# Shaping a minibinder for a DUF35 protein

The target is a DUF35 domain-containing protein from Gammaproteobacteria: MTELTTNLQWNLHCDFSQPQGELYSQFMSALKDKVFLGTKIGEKSYFPVKQFCSTTYQEPEKVLESDGVGVVESFTIYNKKPSRVAFPGADLTVEAPYIVAAISVHNSSQSFFHFLSGVDIDNPLALLKSIKAGLEVRPVWAENRQGNILDILYFEPVSS

The starting binder has 64 residues: ERRIRARLEKYDDGTVVVIFYDENDDPLSIYVTRLPDPDGEITEEERRRILENALYMLLVFGYN

The site centres on the target's strand from Glu73 to Tyr78, which pairs with the binder's strand 3. The binder's helix 1 covers a hydrophobic patch including target Tyr78, Phe87, Val100 and Phe113, while target Lys80, Lys81 and Lys132 lie nearby. All structures and binding changes here are computed by a model, not measured.

## 1. Position 31

Problem: What does Tyr31His do in the binder's strand 3?

Solution: It scores above the starting design and becomes the running best. Tyrosine rests against target Ser74, whereas histidine hydrogen-bonds to target Thr76 and the backbone of Phe75. The smaller, polar ring seems better matched to this strand.

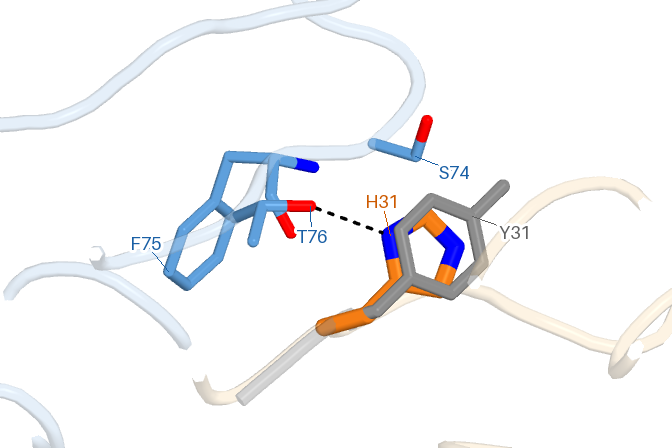
Tyr31His beside target Ser74, Phe75 and Thr76, with the old side chain gray, the new one orange and target residues blue. Only one of the repeated predictions is pictured each time, with dashes for its possible hydrogen bonds; the description keeps to bonds found in a majority of the models.

## 2. Position 61

Problem: How does Phe61His fare in helix 1?

Solution: The modelled interface deteriorates. Histidine still touches target Tyr78, Phe87 and Val100, but loses Phe113 and a backbone hydrogen bond with Tyr98. This hydrophobic patch probably prefers the nonpolar ring.

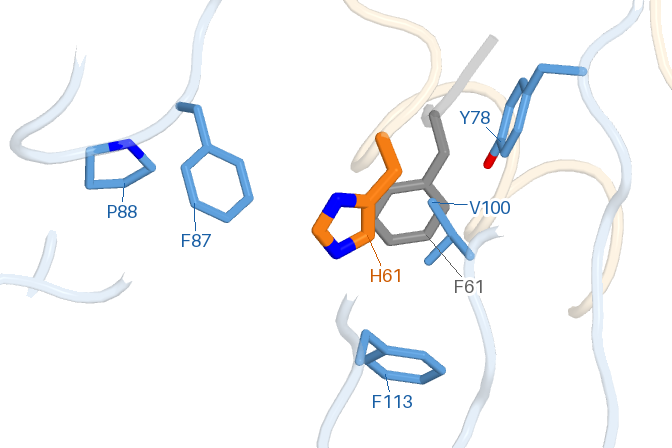
Phe61His among target Tyr78, Phe87, Val100 and Phe113.

## 3. Positions 7, 26, 31 and 56

Problem: What follows from Arg7Asn/Asp26Glu/His31Tyr/Tyr56Phe, spread across the binder?

Solution: The design scores far below the running best, and the model cannot place it reliably. The original residues engage target Met1, Lys80, Phe75 and Thr76, and Phe113, respectively. Undoing His31 plausibly contributes, but no single mutation can be blamed.

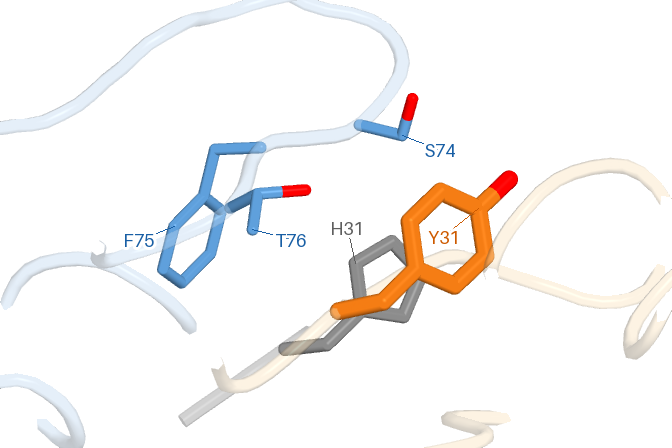
His31Tyr beside target Ser74, Phe75 and Thr76.

## 4. Position 13

Problem: Does lengthening a loop's acidic side chain, Asp13Glu, matter?

Solution: It scores below the running best. Both acids form a salt bridge with target Lys132, so the contacts leave the drop unexplained.

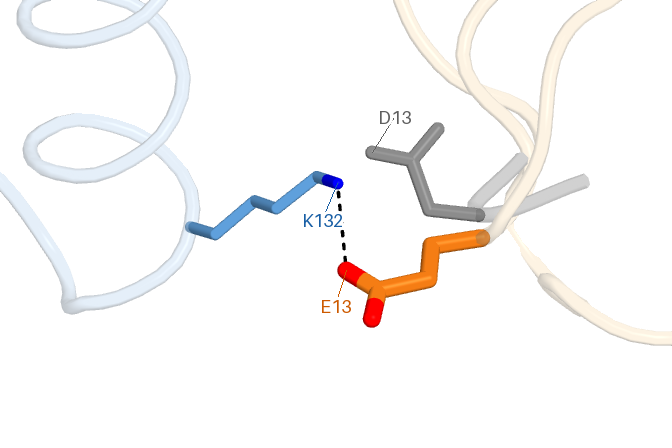
Asp13Glu near target Lys132, with the old binder overlaid on the new pose.

## 5. Position 53

Problem: What happens with Asn53Arg in helix 1?

Solution: The modelled interface improves, and Arg53 is carried forward. Asparagine has no lasting target contact. Arginine forms a salt bridge with target Glu73, hydrogen-bonds to Ser111 and lies against Phe113, apparently using both its length and its charged tip.

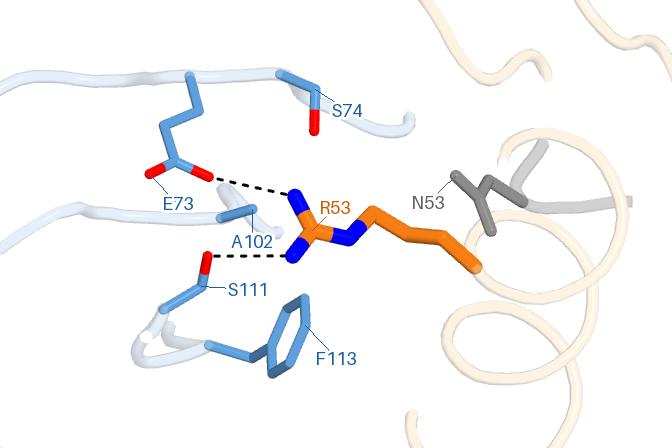
Asn53Arg among target Glu73, Ser111 and Phe113.

## 6. Positions 29 and 34

Problem: How does strand 3 take Ser29Asn/Arg34Glu?

Solution: The pair scores below the running best. Asn29 keeps serine's contact with target Tyr78 and adds Thr76. Glu34 touches target Lys132 but loses arginine's hydrogen bond to its backbone, and no salt bridge appears despite the opposite charges. Either mutation could be responsible.

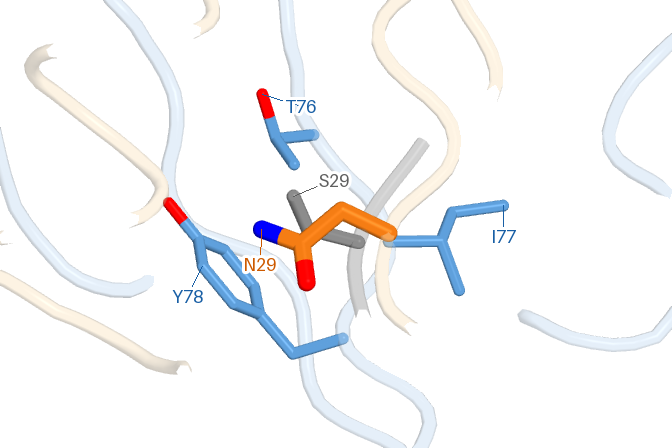
Ser29Asn beside target Thr76, Ile77 and Tyr78.

## 7. Position 60

Problem: What does Val60Met bring to helix 1?

Solution: The modelled interface deteriorates. Valine touches target Phe16 and Ala86, while methionine retains only Phe16. Extra hydrophobic length evidently finds nothing more to hold.

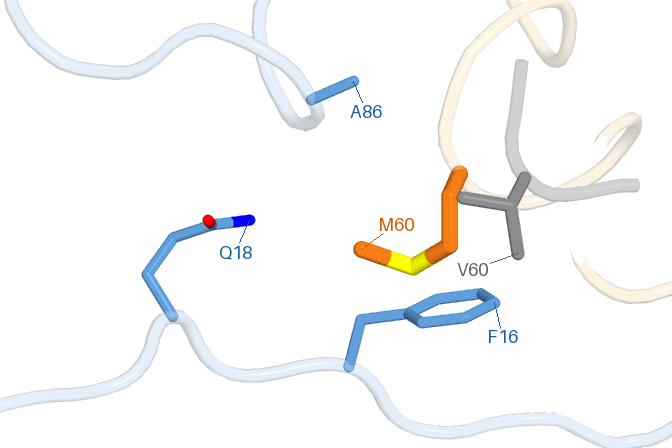
Val60Met near target Phe16, Gln18 and Ala86.

## 8. Positions 3, 9, 32 and 53

Problem: Where does Arg3Phe/Glu9Ala/Val32Leu/Arg53Lys leave the design?

Solution: It lands far below the running best. Phe3 and Ala9 gain contact with target Gln9 and Glu3, respectively, and Leu32 preserves valine's contacts with target Phe75 and Leu128. Lys53 keeps the salt bridge to target Glu73 but loses the hydrogen bond to Ser111. That may matter, although the mutations cannot be separated.

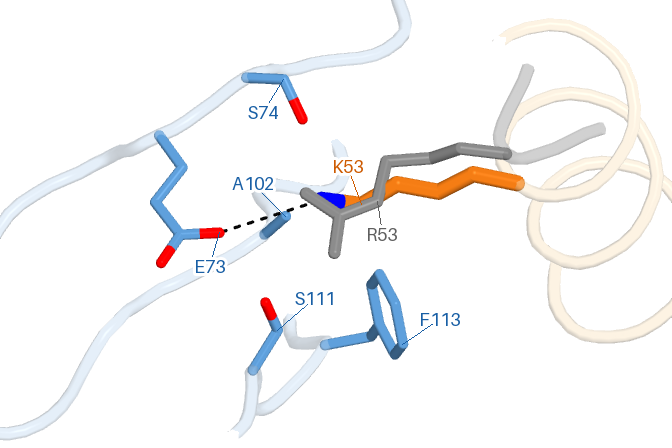
Arg53Lys among target Glu73, Ser111 and Phe113.

## 9. Position 53

Problem: What is the effect of Arg53Met alone?

Solution: The design scores below the running best. Methionine still meets target Phe113 but cannot reproduce the polar bonds to Glu73 and Ser111. This suggests that arginine's tip contributes beyond the packing of its long chain.

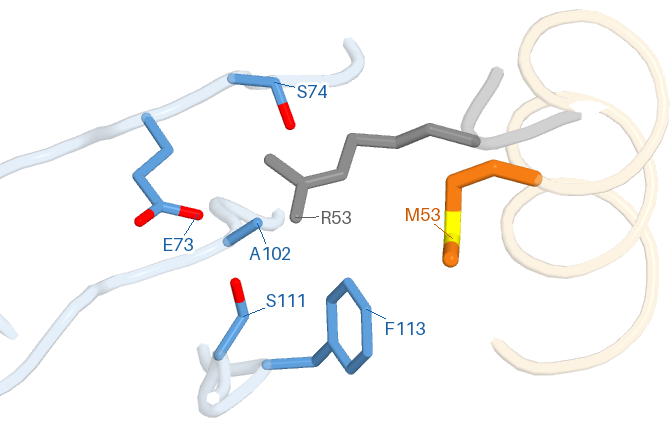
Arg53Met among target Glu73, Ser111 and Phe113.

## 10. Position 30

Problem: Does trimming strand 3 with Ile30Val make a difference?

Solution: The design scores about level, and the running best keeps Ile30. Either residue pairs with target Ile77 through the backbone, which probably explains the tolerance.

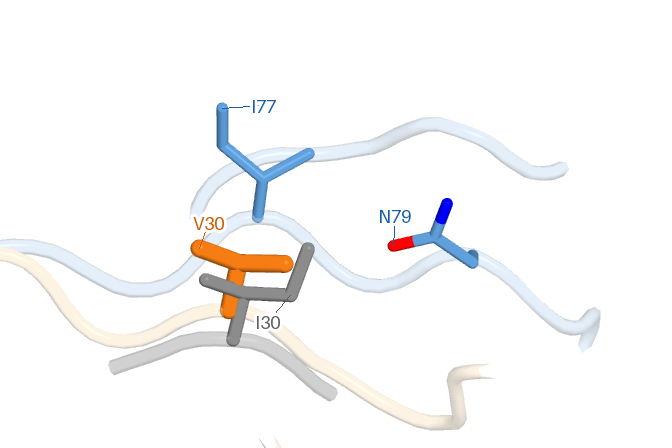
Ile30Val near target Ile77 and Asn79.

## 11. Position 29

Problem: What about Ser29Lys in the same strand?

Solution: It scores far below the running best, with no trustworthy bound arrangement. Serine sits against target Tyr78, where a long, charged side chain may lack room, though the uncertain structure cannot confirm this.

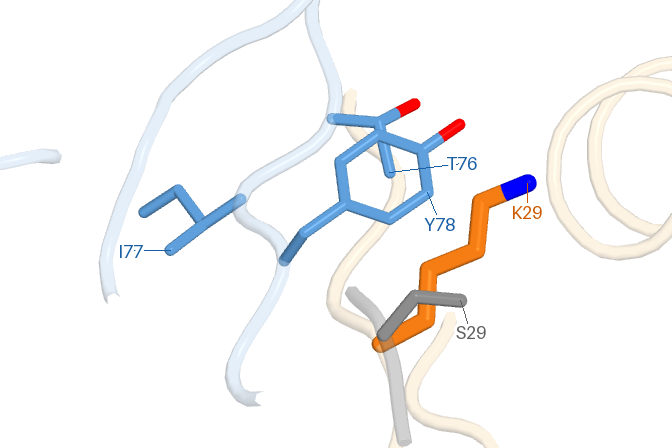
Ser29Lys beside target Thr76, Ile77 and Tyr78.

## 12. Positions 27 and 34

Problem: How does Pro27Glu/Arg34Gln, in a loop and strand 3, compare?

Solution: The modelled interface improves, and both mutations are kept. Glu27 loses proline's backbone hydrogen bond with target Asn79 and only grazes Asn79 and Lys80, while binder Asp26 gains a salt bridge to Lys80. Gln34 stays against target Lys132 without arginine's hydrogen bond. Both changes make the binder more negative near lysines, which may help.

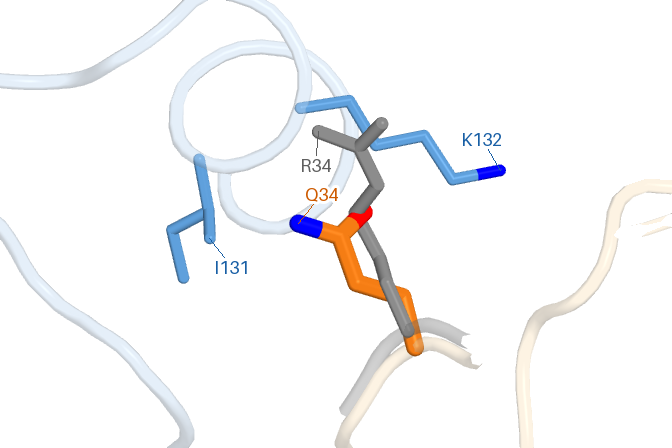
Arg34Gln near target Ile131 and Lys132.

## 13. Positions 8, 26, 60 and 63

Problem: What comes of Leu8Met/Asp26Glu/Val60Gln/Tyr63Pro?

Solution: This design scores above the running best and replaces it. Near the binder's end, Pro63 nestles against target Lys81 and Ser83, where tyrosine had no stable contact. The salt bridge from loop position 26 moves from target Lys80 to Lys81. Meanwhile, Met8 loses strand 1's backbone pairing with target Leu4, and Gln60 loosens the contact with target Phe16. The gains around Lys81 may outweigh these losses, but credit belongs to the set.

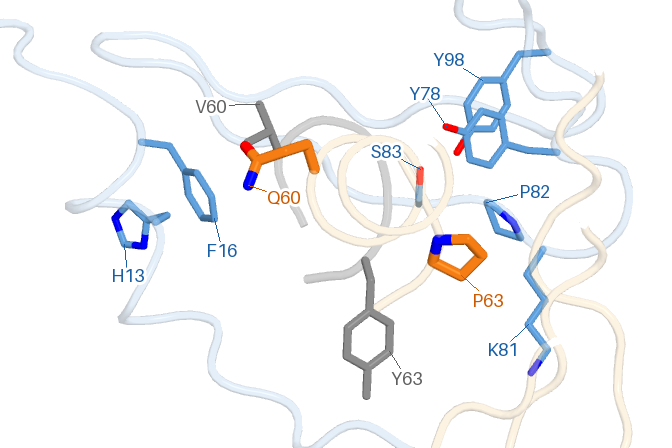
Tyr63Pro and Val60Gln near target Phe16, Lys81 and Ser83.

## 14. Positions 53 and 61

Problem: How does helix 1 respond to Arg53Tyr/Phe61Tyr?

Solution: The modelled interface deteriorates sharply. Tyr53 retains target Phe113 but gives up Glu73, Ser111 and Ala102. Tyr61 keeps phenylalanine's hydrophobic neighbours but loses a backbone hydrogen bond with target Ser83. Losing arginine's polar bonds is a likely factor, as in design 9, though the added hydroxyl at 61 may also cost something.

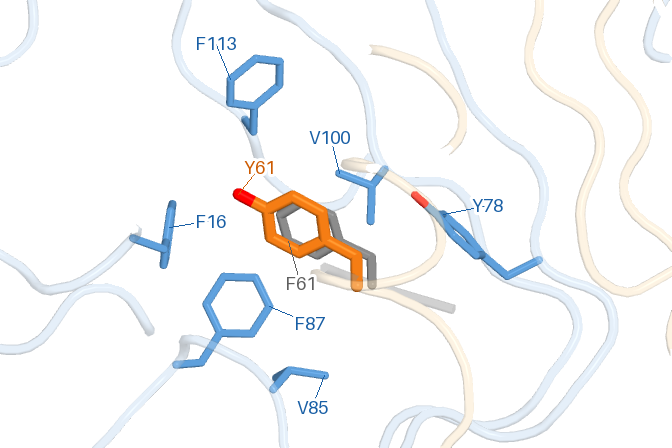
Phe61Tyr among target Tyr78, Phe87, Val100 and Phe113.

## 15. Position 57

Problem: What does the hydrophobic exchange Met57Ile do in helix 1?

Solution: It scores far below the running best. Isoleucine keeps target Val100, Phe113 and the backbone hydrogen bond with Tyr78, and trades contact with Ala101 for packing against Tyr78. The contacts hardly explain so large a drop; flexible, unbranched methionine may simply fit better.

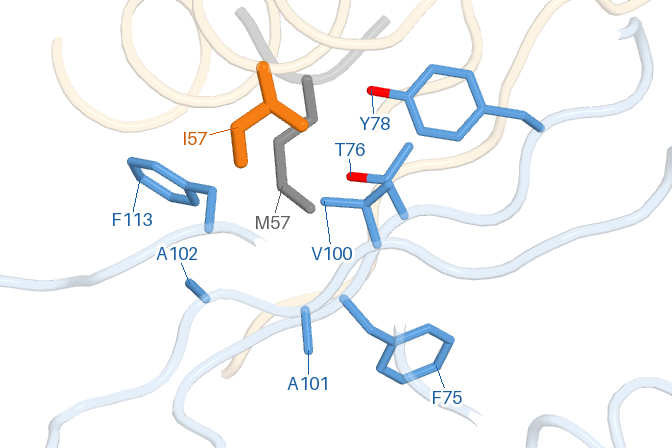
Met57Ile among target Tyr78, Val100, Ala101 and Phe113.

## 16. Positions 59 and 60

Problem: How does Leu59Ile/Gln60Phe fare near the end of helix 1?

Solution: The modelled interface deteriorates. Ile59 touches target Trp10, as leucine does. Gln60 brushes target Phe16 and Val85, and Phe60 merely brushes Val85 and Ala86. The ring seems to gain little packing, but neither mutation is isolated.

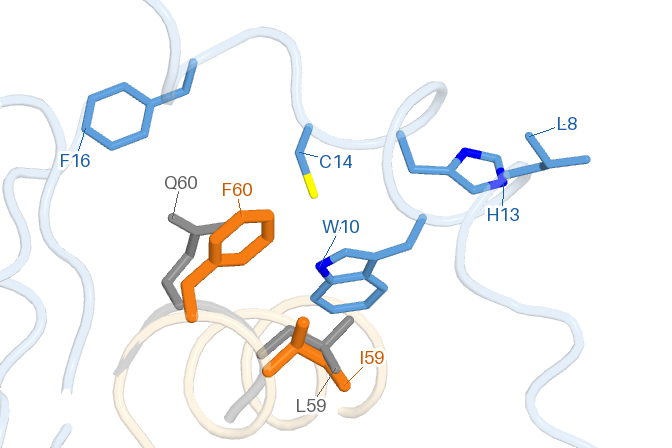
Gln60Phe and Leu59Ile near target Trp10 and Phe16.

## 17. Position 27

Problem: What happens when Glu27Pro restores the loop's original proline?

Solution: The design scores below the running best. Proline recovers its backbone hydrogen bond with target Asn79 but gives up glutamate's contact with Lys80. This supports a contribution from Glu27 itself, perhaps through charge or loop flexibility.

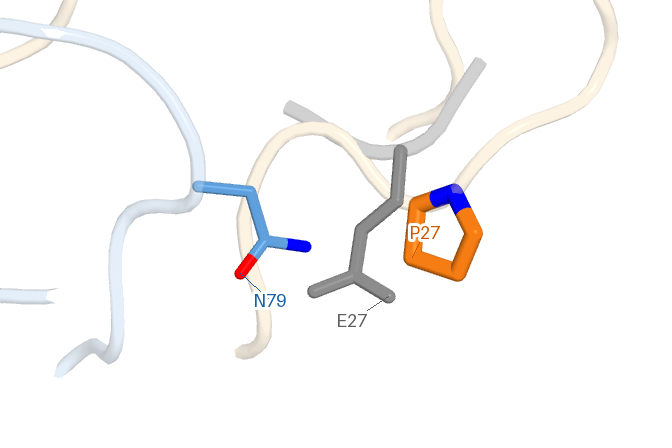
Glu27Pro near target Asn79, with the old binder overlaid on the new pose.

## 18. Position 29

Problem: What does removing a strand 3 hydroxyl, Ser29Ala, change?

Solution: The modelled interface is essentially unchanged, and Ser29 stays. Alanine also sits against target Tyr78. Taken with the asparagine and lysine designs, this suggests that small size matters more than the hydroxyl.

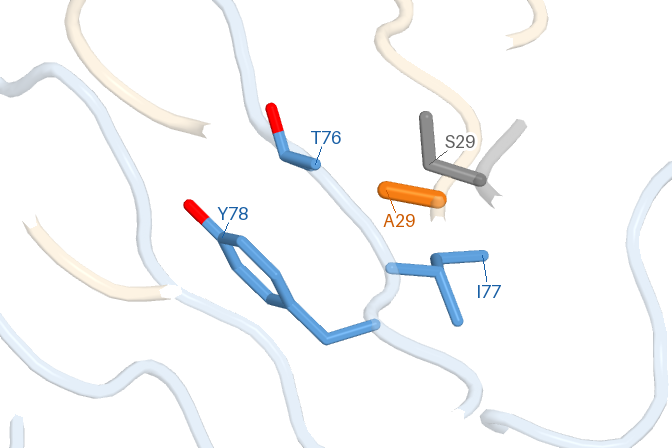
Ser29Ala beside target Thr76, Ile77 and Tyr78.

## What this target wants

The best overall is design 13, which carries Leu8Met/Asp26Glu/Pro27Glu/Tyr31His/Arg34Gln/Asn53Arg/Val60Gln/Tyr63Pro. It scores far above the start, with a confidently predicted interface.

Its sequence is: ERRIRARMEKYDDGTVVVIFYDENDEELSIHVTQLPDPDGEITEEERRRILERALYMLLQFGPN

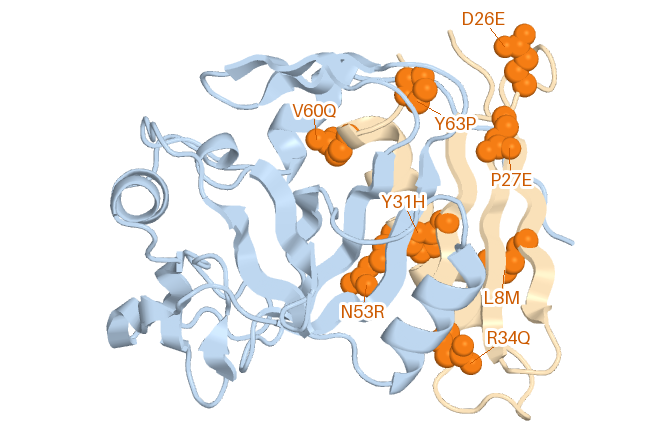
The final complex, with the target pale blue, the binder pale orange and side chains changed from the start as orange spheres.

Along strand 3, the predictions favor backbone pairing from binder positions 30 and 32 to target Ile77 and Phe75. Histidine suits position 31, where it hydrogen-bonds to the target strand, and position 29 does best with serine or alanine.

On helix 1, they favor Met57 and Phe61 against the hydrophobic patch around target Val100 and Phe113, with Arg53 reaching target Glu73 and Ser111. In the loops, they favor Asp13 by target Lys132 and Glu27 by target Lys80. Glu26, Gln34 and Pro63 also face lysines, but are supported only in combination.

The predictions argue against lysine at 29, isoleucine at 57, histidine at 61, large hydrophobic residues at 60 and replacing Arg53. Even a conservative mutation that preserves its contacts, such as Asp13Glu, can weaken predicted binding.